User: The target is an HTH domain-containing protein from Clostridium.

Target sequence: MALTFTKRKEEIYNFIVEYRDEYGFPPSVREIGDKVNIKSTSTVHQHLHSLERLGYIKIFKAVPRGIQVLERPKDK

Starting antibody Fv (H: heavy, L: light, each numbered sequentially; target residues take no prefix): VH: QVQLVQSGAEVKKPGSSVKVSCKASGYTFTDYKMHWVRQAPGQGLEWMGWIHAGNGDTQYNEKFKGRVTITADKSTSTAYMELSSLRSEDTAVYYCARNFFPKRYWGQGTTVTVSS VL: DIQMTQSPSSLSASVGDRVTITCKASQNIVFTLAWYQQKPGKAPKSLISSASSLQSGVPSRFSGSGSGTDFTLTISSLQPEDFATYFCQQRQRSPLTFGQGTKVEIK

Computed backbone of the complex, before any changes:
């Protein structure tokens, strides 16, 4: 099975996973934006919500660094 | 410069325990996970578990549950893996490794031989 | 547990050949796949993370591709120093698991 991700979503997803694997907690929205050269936090949030809708992450609103990588991503 | 230095080779009898150390230098030990991986002769790699040196959180491969204990000593920047109730199939090279990404650093390996 | 199956288990090739090694995950691991090179008597060396991200200092003849369950490591022009065993690893779900390895021998 091969997944269809936009390059930007792939970059964001991989950064979240690798950051968590390195530091033991997920990155902030600002850190994500810095990594992928997106200055607008609302644009970063749009990508994150797309990843959540697709079943790859869970977002906990009002929680600093409130991103969880789902171990069992949904099939599409 | 990141360096992981492991304790020396061990020869053990079945039923005993072994404790392998992994001394870290060149980075903030408490910021990162330390993984333990083993490789039996002529075999592939097998993940045993990890510890986050800063908060003490651990996760173990259930295959080893009850026999493996991973600890960390912040004062010496040293992680430990203890494997109890040793069997001949536990003969392997044991590696510590700091997070597999982005800069993955491995210890030199510790050979543990379990024989009568 | 997520099983990682590599193909082939071993191969022989000549210097300059294009070598392809595949790794199949039993479950969706998105992009969470690393490749390692291991030479006899040495610890593994990281080559690729996140399926396709080449590690610093790794020659550009190495590349990775794939997502989901099917992944490929490619060596575009095999060199004598590429004699080694190659392992894939998933980090999507505990327990972290490795493929059984692919031994690459130079003819």
């Amino acid at each position: 099975m091969a997944l269809t991700f936009t390059k930007r979503k792939e970059e964001i997803y991989n950064f979240i996973v690798e950051y968590r694997d390195e530091y033991g907690f997920p990155p902030s929205v600002r850190e994500i934006g810095d990594k992928v050269n997106i200055k607008s936090t609302s644009t970063v949030h749009q990508h994150l919500h797309s990843l959540e809708r697709l079943g790859y992450i869970k977002i906990f609103k009002a929680v600093p660094r409130g991103i969880q990588v789902l171990e069992r991503p949904k099939d599409k | 410069q990141v360096q992981l230095v492991q304790s020396g080779a061990e020869v053990k009898k079945p039923g005993s325990s072994v404790k392998v150390s992994c001394k870290a230098s060149g980075y903030t030990f408490t910021d990162y996970k330390m993984h333990w991986v083993r490789q039996a002769p002529g075999q592939g790699l097998e993940w045993m578990g990890w510890i986050h040196a800063g908060n003490g959180d651990t996760q173990y491969n259930e295959k080893f549950k009850g026999r493996v204990t991973i600890t960390a000593d912040k004062s010496t920047s040293t992680a430990y893996m203890e494997l109890s109730s040793l069997r001949s199939e536990d003969t392997a090279v044991y590696y510590c490794a700091r997070n597999f990404f982005p800069k993955r650093y491995w210890g030199q390996g510790t050979t543990v031989t379990v024989s009568s | 547990d997520i099983q990682m199956t590599q193909s082939p288990s071993s191969l022989s090739a000549s210097v300059g050949d294009r070598v392809t090694i595949t790794c199949k995950a039993s479950q969706n691991i998105v992009f969470t796949l690393a490749w390692y090179q291991q030479k006899p008597g040495k610890a593994p060396k990281s080559l690729i993370s996140s399926a396709s991200s080449l590690q610093s200092g790794v020659p550009s003849r190495f590349s990775g591709s794939g997502s989901g369950t099917d992944f490929t490591l490619t060596i575009s022009s095999l060199q004598p120093e590429d004699f080694a065993t190659y392992f894939c690893q998933q980090r999507q779900r505990s327990p972290l698991t490795f493929g059984q390895g692919t031994k690459v021998e130079i003819k």

Expert: None of these binders has been made or tested, so structures and binding effects alike are predictions.

User: The first round is L:S49N/L:S94N. L:Ser49 hydrogen-bonds to Glu18, and L:Ser94 grazes Glu71. What would you expect this to do to binding, if anything?

Expert: Weaken it, by prediction. L:Asn49 keeps the Glu18 bond, L:Asn94 has no lasting partner, and H:Asn99 loses its packing against Glu22. Neither change can be blamed individually.

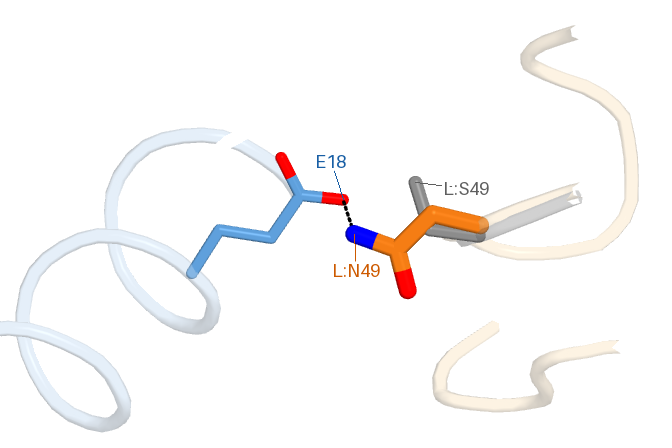
L:S49N beside Glu18, with the old side chain gray, the new one orange and the target blue. In every panel, a dashed line is a polar contact in that particular model; a bond that most other predictions lack is treated as absent in the text.

User: H:Asn99 bonds to Asp21's backbone and rests against Glu22. Any binding benefit from H:N99L?

Expert: None; it's a large predicted liability. Leucine only brushes Glu18, the antibody shifts, and L:Asn28 and L:Val30 lose contacts. A greasy side chain probably suits this acidic patch poorly.

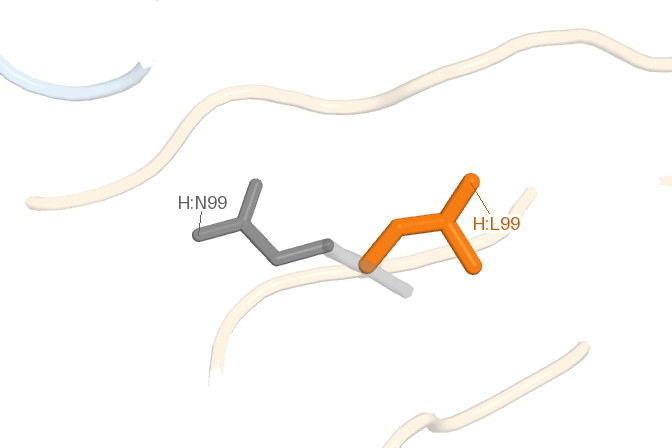
H:N99L, with the old binder overlaid on the new pose.

User: H:Asp57 has no stable target contact, so I'm tempted to drop H:D57N. Would I miss a better binder?

Expert: No, predicted binding is about the same. Asparagine finds no partner either, which may explain the indifference.

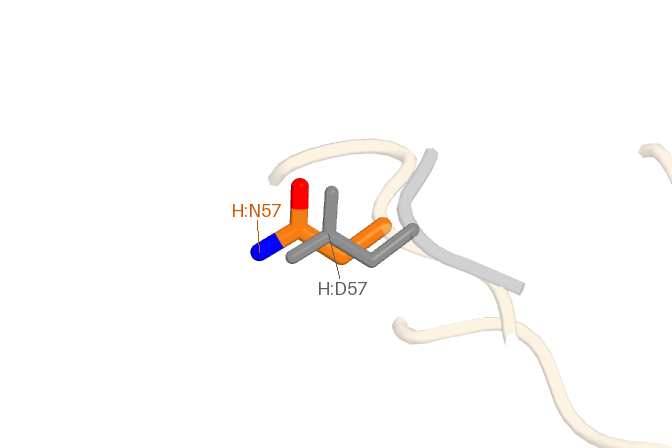
The H:D57N change in close-up.

User: H:Phe101 lies against Glu18. Does H:F101I strengthen or weaken the complex?

Expert: Neither, as modelled. Isoleucine gives up that contact, suggesting the ring's packing contributes little.

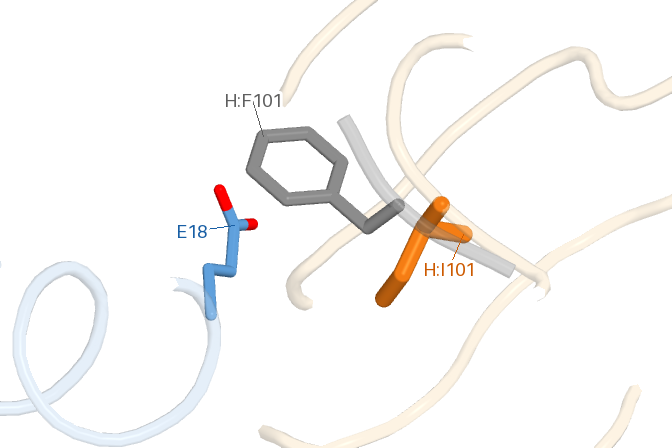
H:F101I beside Glu18.

User: H:Tyr32 sits against Glu22 and Tyr23. Is H:Y32L likely to harm binding?

Expert: No, it's predicted to be neutral. Leucine covers both residues, so the ring seems dispensable. The starting design remains the template.

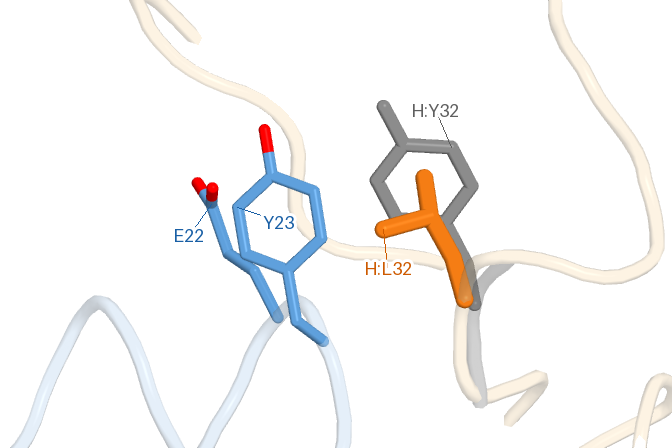
H:Y32L with Glu22 and Tyr23.

User: H:Lys33 skims Arg20, Asp21, Glu22 and Gly24, while H:Pro102 just reaches Glu22. What would you expect from H:K33L/H:P102G?

Expert: Stronger predicted binding, and both changes enter the template. H:Leu33 nestles along Asp21 through Gly24, bonding backbone to backbone with Glu22, while H:Gly102 grazes Glu18. Hydrogen bonds also form from H:His35 to Asp21, H:Phe101 to Glu22 and L:Gln27 to Glu71, although L:Arg91 loses its salt bridge with Asp21. Leucine's packing and glycine's flexibility may let the loops settle closer, but their contributions can't be separated.

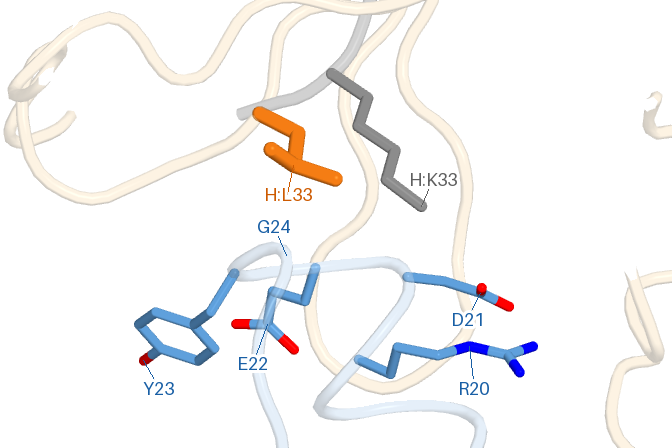
H:K33L with the target stretch from Arg20 to Gly24.

User: H:Asn99 now just leans on Glu22. L:Ser50 touches Asn14 and hydrogen-bonds to Glu18. Any benefit from H:N99I/L:S50K?

Expert: None; the pair is a predicted liability. H:Ile99 meets Asp21, which H:Leu33 no longer does. L:Lys50 contacts Asn14 and forms a salt bridge with Glu18, apparently too little to offset the disturbance.

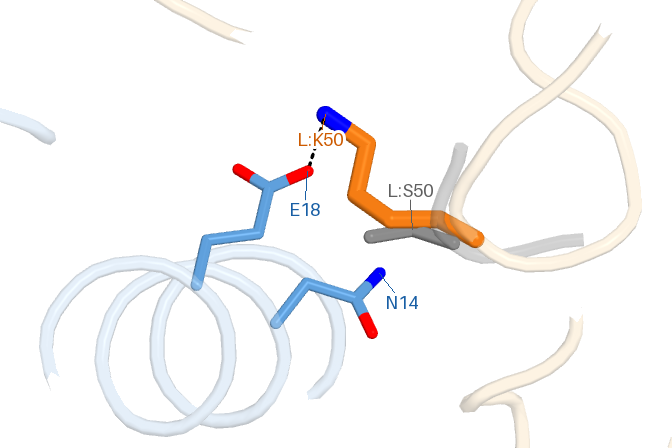
L:S50K with Asn14 and Glu18.

User: L:Thr32 rests on Val17. L:Gln92 hydrogen-bonds with Tyr13, Arg20 and Leu70, and touches Pro73. Would dropping L:T32A/L:Q92L mean missing a better binder?

Expert: Yes, it's predicted to bind better, and it becomes the template. L:Ala32 hardly reaches Val17. L:Leu92 lies against Glu71 and Pro73, retaining only its backbone's bond to Arg20. Nonpolar packing there, extra room near Val17, or both could be responsible.

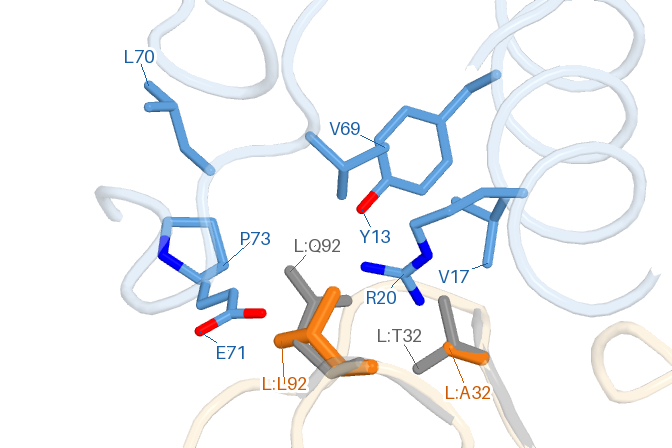
L:T32A/L:Q92L among Tyr13, Val17, Arg20, Leu70, Glu71 and Pro73.

User: L:Phe31 contacts Phe5, Glu10 and Asn14. Does L:F31T strengthen or weaken the complex?

Expert: It strengthens the modelled complex and joins the template. Threonine stays against Glu10 and hydrogen-bonds to Asn14, though some light-chain contacts with Leu3 and Pro73 disappear. A small hydroxyl-bearing residue may match this polar helix surface better than a ring.

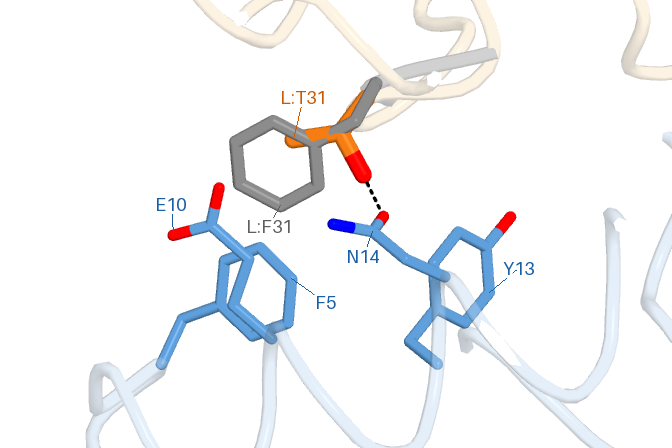
L:F31T with Phe5, Glu10, Tyr13 and Asn14.

User: L:Leu92 lies against Glu71 and Pro73. Is L:L92R likely to be harmful?

Expert: Yes, predicted binding falls sharply. Arginine bonds to Leu70's backbone but gives up that packing, and L:Gln27 and L:Asn28 lose their bonds to Glu71, Arg72 and Lys74. The long, charged side chain probably unsettles the fit along this target loop.

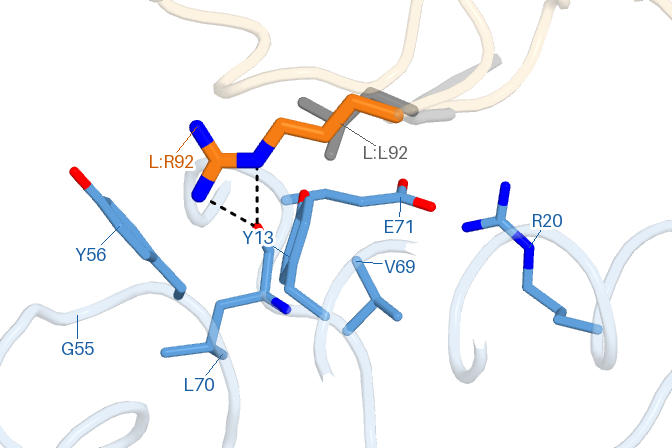
L:L92R with Tyr13, Arg20, Tyr56, Leu70 and Glu71.

User: L:Thr31 engages Glu10 and Asn14, and L:Ser50 engages Asn14 and Glu18. What should L:T31S/L:S50H do to binding?

Expert: It's expected to weaken it greatly. L:Ser31 keeps the Asn14 bond but leaves Glu10, while L:His50 touches Asn14 and Glu18 without serine's hydrogen bond. The L:Gln27 and L:Asn28 bonds go too. Either the missing methyl group or histidine's bulk could be the cause.

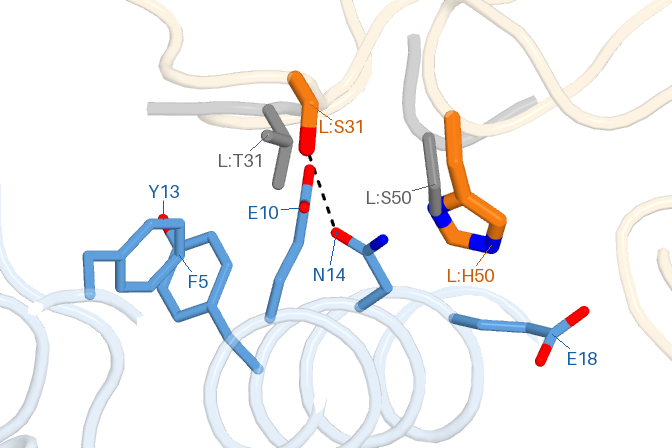
L:T31S/L:S50H with Phe5, Glu10, Tyr13, Asn14 and Glu18.

User: Any benefit from L:S50K alone, replacing the serine that meets Asn14 and Glu18?

Expert: None; the computed penalty is large. Lysine forms its Glu18 salt bridge, but H:Leu33, H:Asn99 and L:Gln27 lose contacts with Asp21, Glu22 and Glu71, respectively. Small size seems to matter more here than complementary charge.

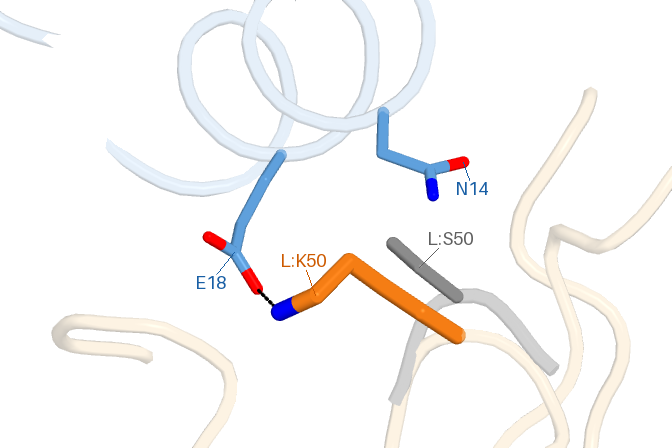
L:S50K beside Asn14 and Glu18.

User: H:Asn99 leans on Glu22. If I skip H:N99K, do I miss a better binder?

Expert: No, it's predicted to bind about equally, so the template stays. Lysine keeps the Glu22 contact and forms a salt bridge with Glu18, as does L:Arg91, while H:Arg104 pairs with Asp21. However, L:Ser49 and L:Ser50 lose their Glu18 bonds, so gains and losses may cancel.

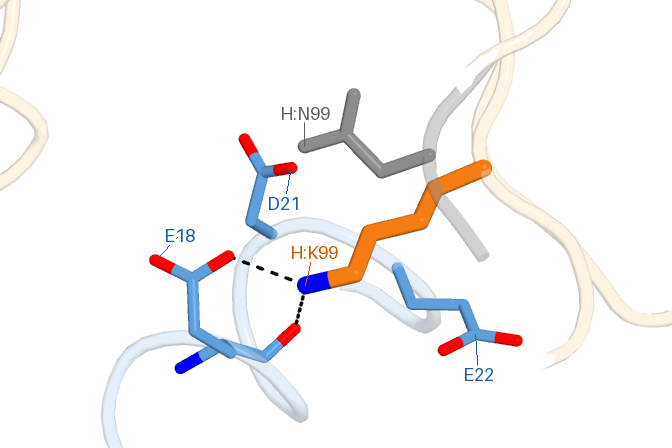
H:N99K with Glu18, Asp21 and Glu22.

User: L:Ala32 grazes Val17, and L:Ser52 grazes Glu10. Does L:A32V/L:S52N strengthen or weaken the complex?

Expert: It weakens it considerably in the prediction. L:Val32 presses against Tyr13 and Val17, while L:Asn52 still scarcely meets Glu10. Both H:His35 and L:Arg91 lose contacts with Asp21. Valine may prop the surfaces apart, although this round doesn't isolate it.

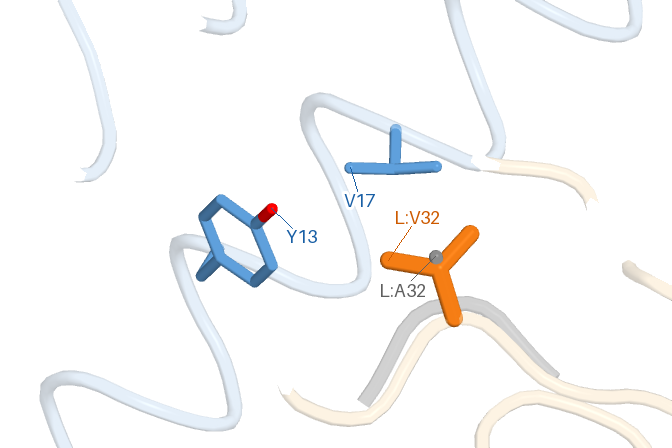
L:A32V with Tyr13 and Val17.

User: H:Phe101 bonds through its backbone to Glu22, and L:Leu92 meets Arg20, Glu71 and Pro73. Is H:F101W/L:L92Y likely to be harmful?

Expert: Yes, the predicted harm is large. H:Trp101 keeps the backbone bond. L:Tyr92 adds contacts with Leu70 and Arg72, yet the L:Gln27 and L:Asn28 bonds vanish, as they do with arginine. That suggests excess bulk at L:92, though tryptophan may contribute.

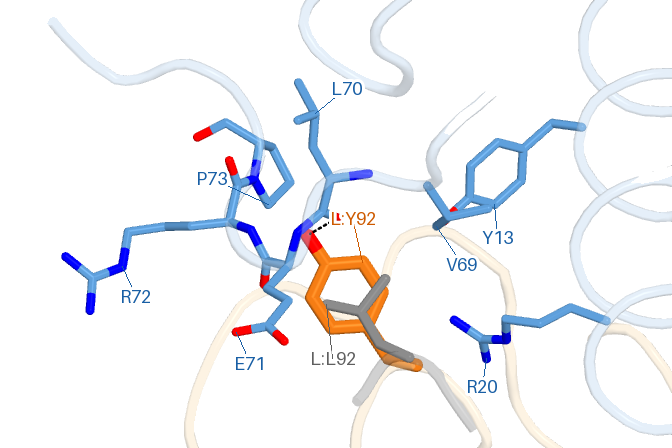
L:L92Y with Tyr13, Arg20 and Val69 through Pro73.

User: L:Ser50 meets Asn14 and Glu18, while L:Arg93 rests on Glu71 near the similarly charged Arg72. Any benefit from L:S50R/L:R93I?

Expert: None; predicted binding is much weaker. L:Arg50 forms a salt bridge with Glu18, and L:Ile93 stays on Glu71 without the charge repulsion, but L:Gln27 and H:Asn99 lose contacts. Crowding at L:50 would fit the earlier rounds; isoleucine's own effect is unknown.

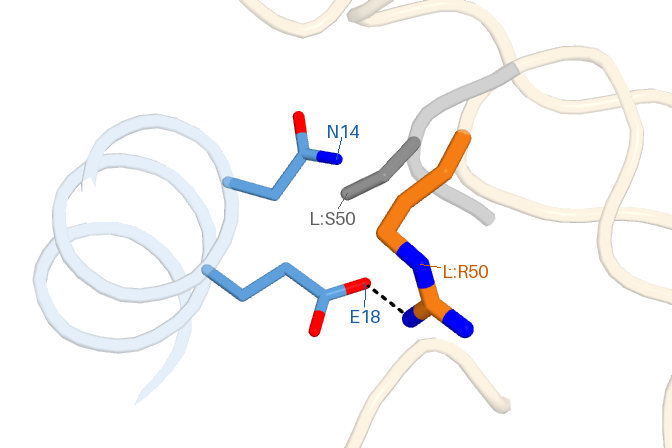
L:S50R with Asn14 and Glu18.

User: Which design comes out best overall?

Expert: The template carrying H:K33L/H:P102G/L:F31T/L:T32A/L:Q92L. It's predicted to bind far better than the start, with a confidently modelled interface.

Its sequence: VH: QVQLVQSGAEVKKPGSSVKVSCKASGYTFTDYLMHWVRQAPGQGLEWMGWIHAGNGDTQYNEKFKGRVTITADKSTSTAYMELSSLRSEDTAVYYCARNFFGKRYWGQGTTVTVSS VL: DIQMTQSPSSLSASVGDRVTITCKASQNIVTALAWYQQKPGKAPKSLISSASSLQSGVPSRFSGSGSGTDFTLTISSLQPEDFATYFCQQRLRSPLTFGQGTKVEIK

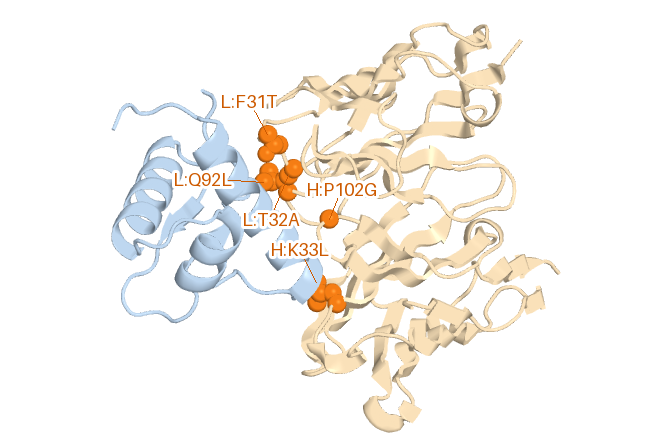
The final complex, with the target pale blue, the binder pale orange and the changed side chains as orange spheres.

User: What does this target want from a binder?

Expert: Along Asp21 to Gly24, the predictions favor close packing and hydrogen bonds involving the backbone, obtained with leucine at H:33 together with glycine at H:102. H:99 does best with a polar side chain, asparagine or lysine. The rings at H:32 and H:101 appear replaceable, at least in the starting design.

Against the helix from Glu10 to Glu18, they favor small residues: threonine at L:31 bonding to Asn14, and serines at L:49 and L:50 bonding to Glu18. Alanine at L:32 is favored jointly with leucine at L:92, which covers Glu71 and Pro73 while L:Gln27 and L:Asn28 hold the same target loop.

They argue against leucine at H:99, arginine at L:92 and larger residues at L:50, and less certainly against tyrosine at L:92 and valine at L:32. Although the site is acidic, no design that adds a salt bridge to Glu18 improves predicted binding, and each loses contacts elsewhere.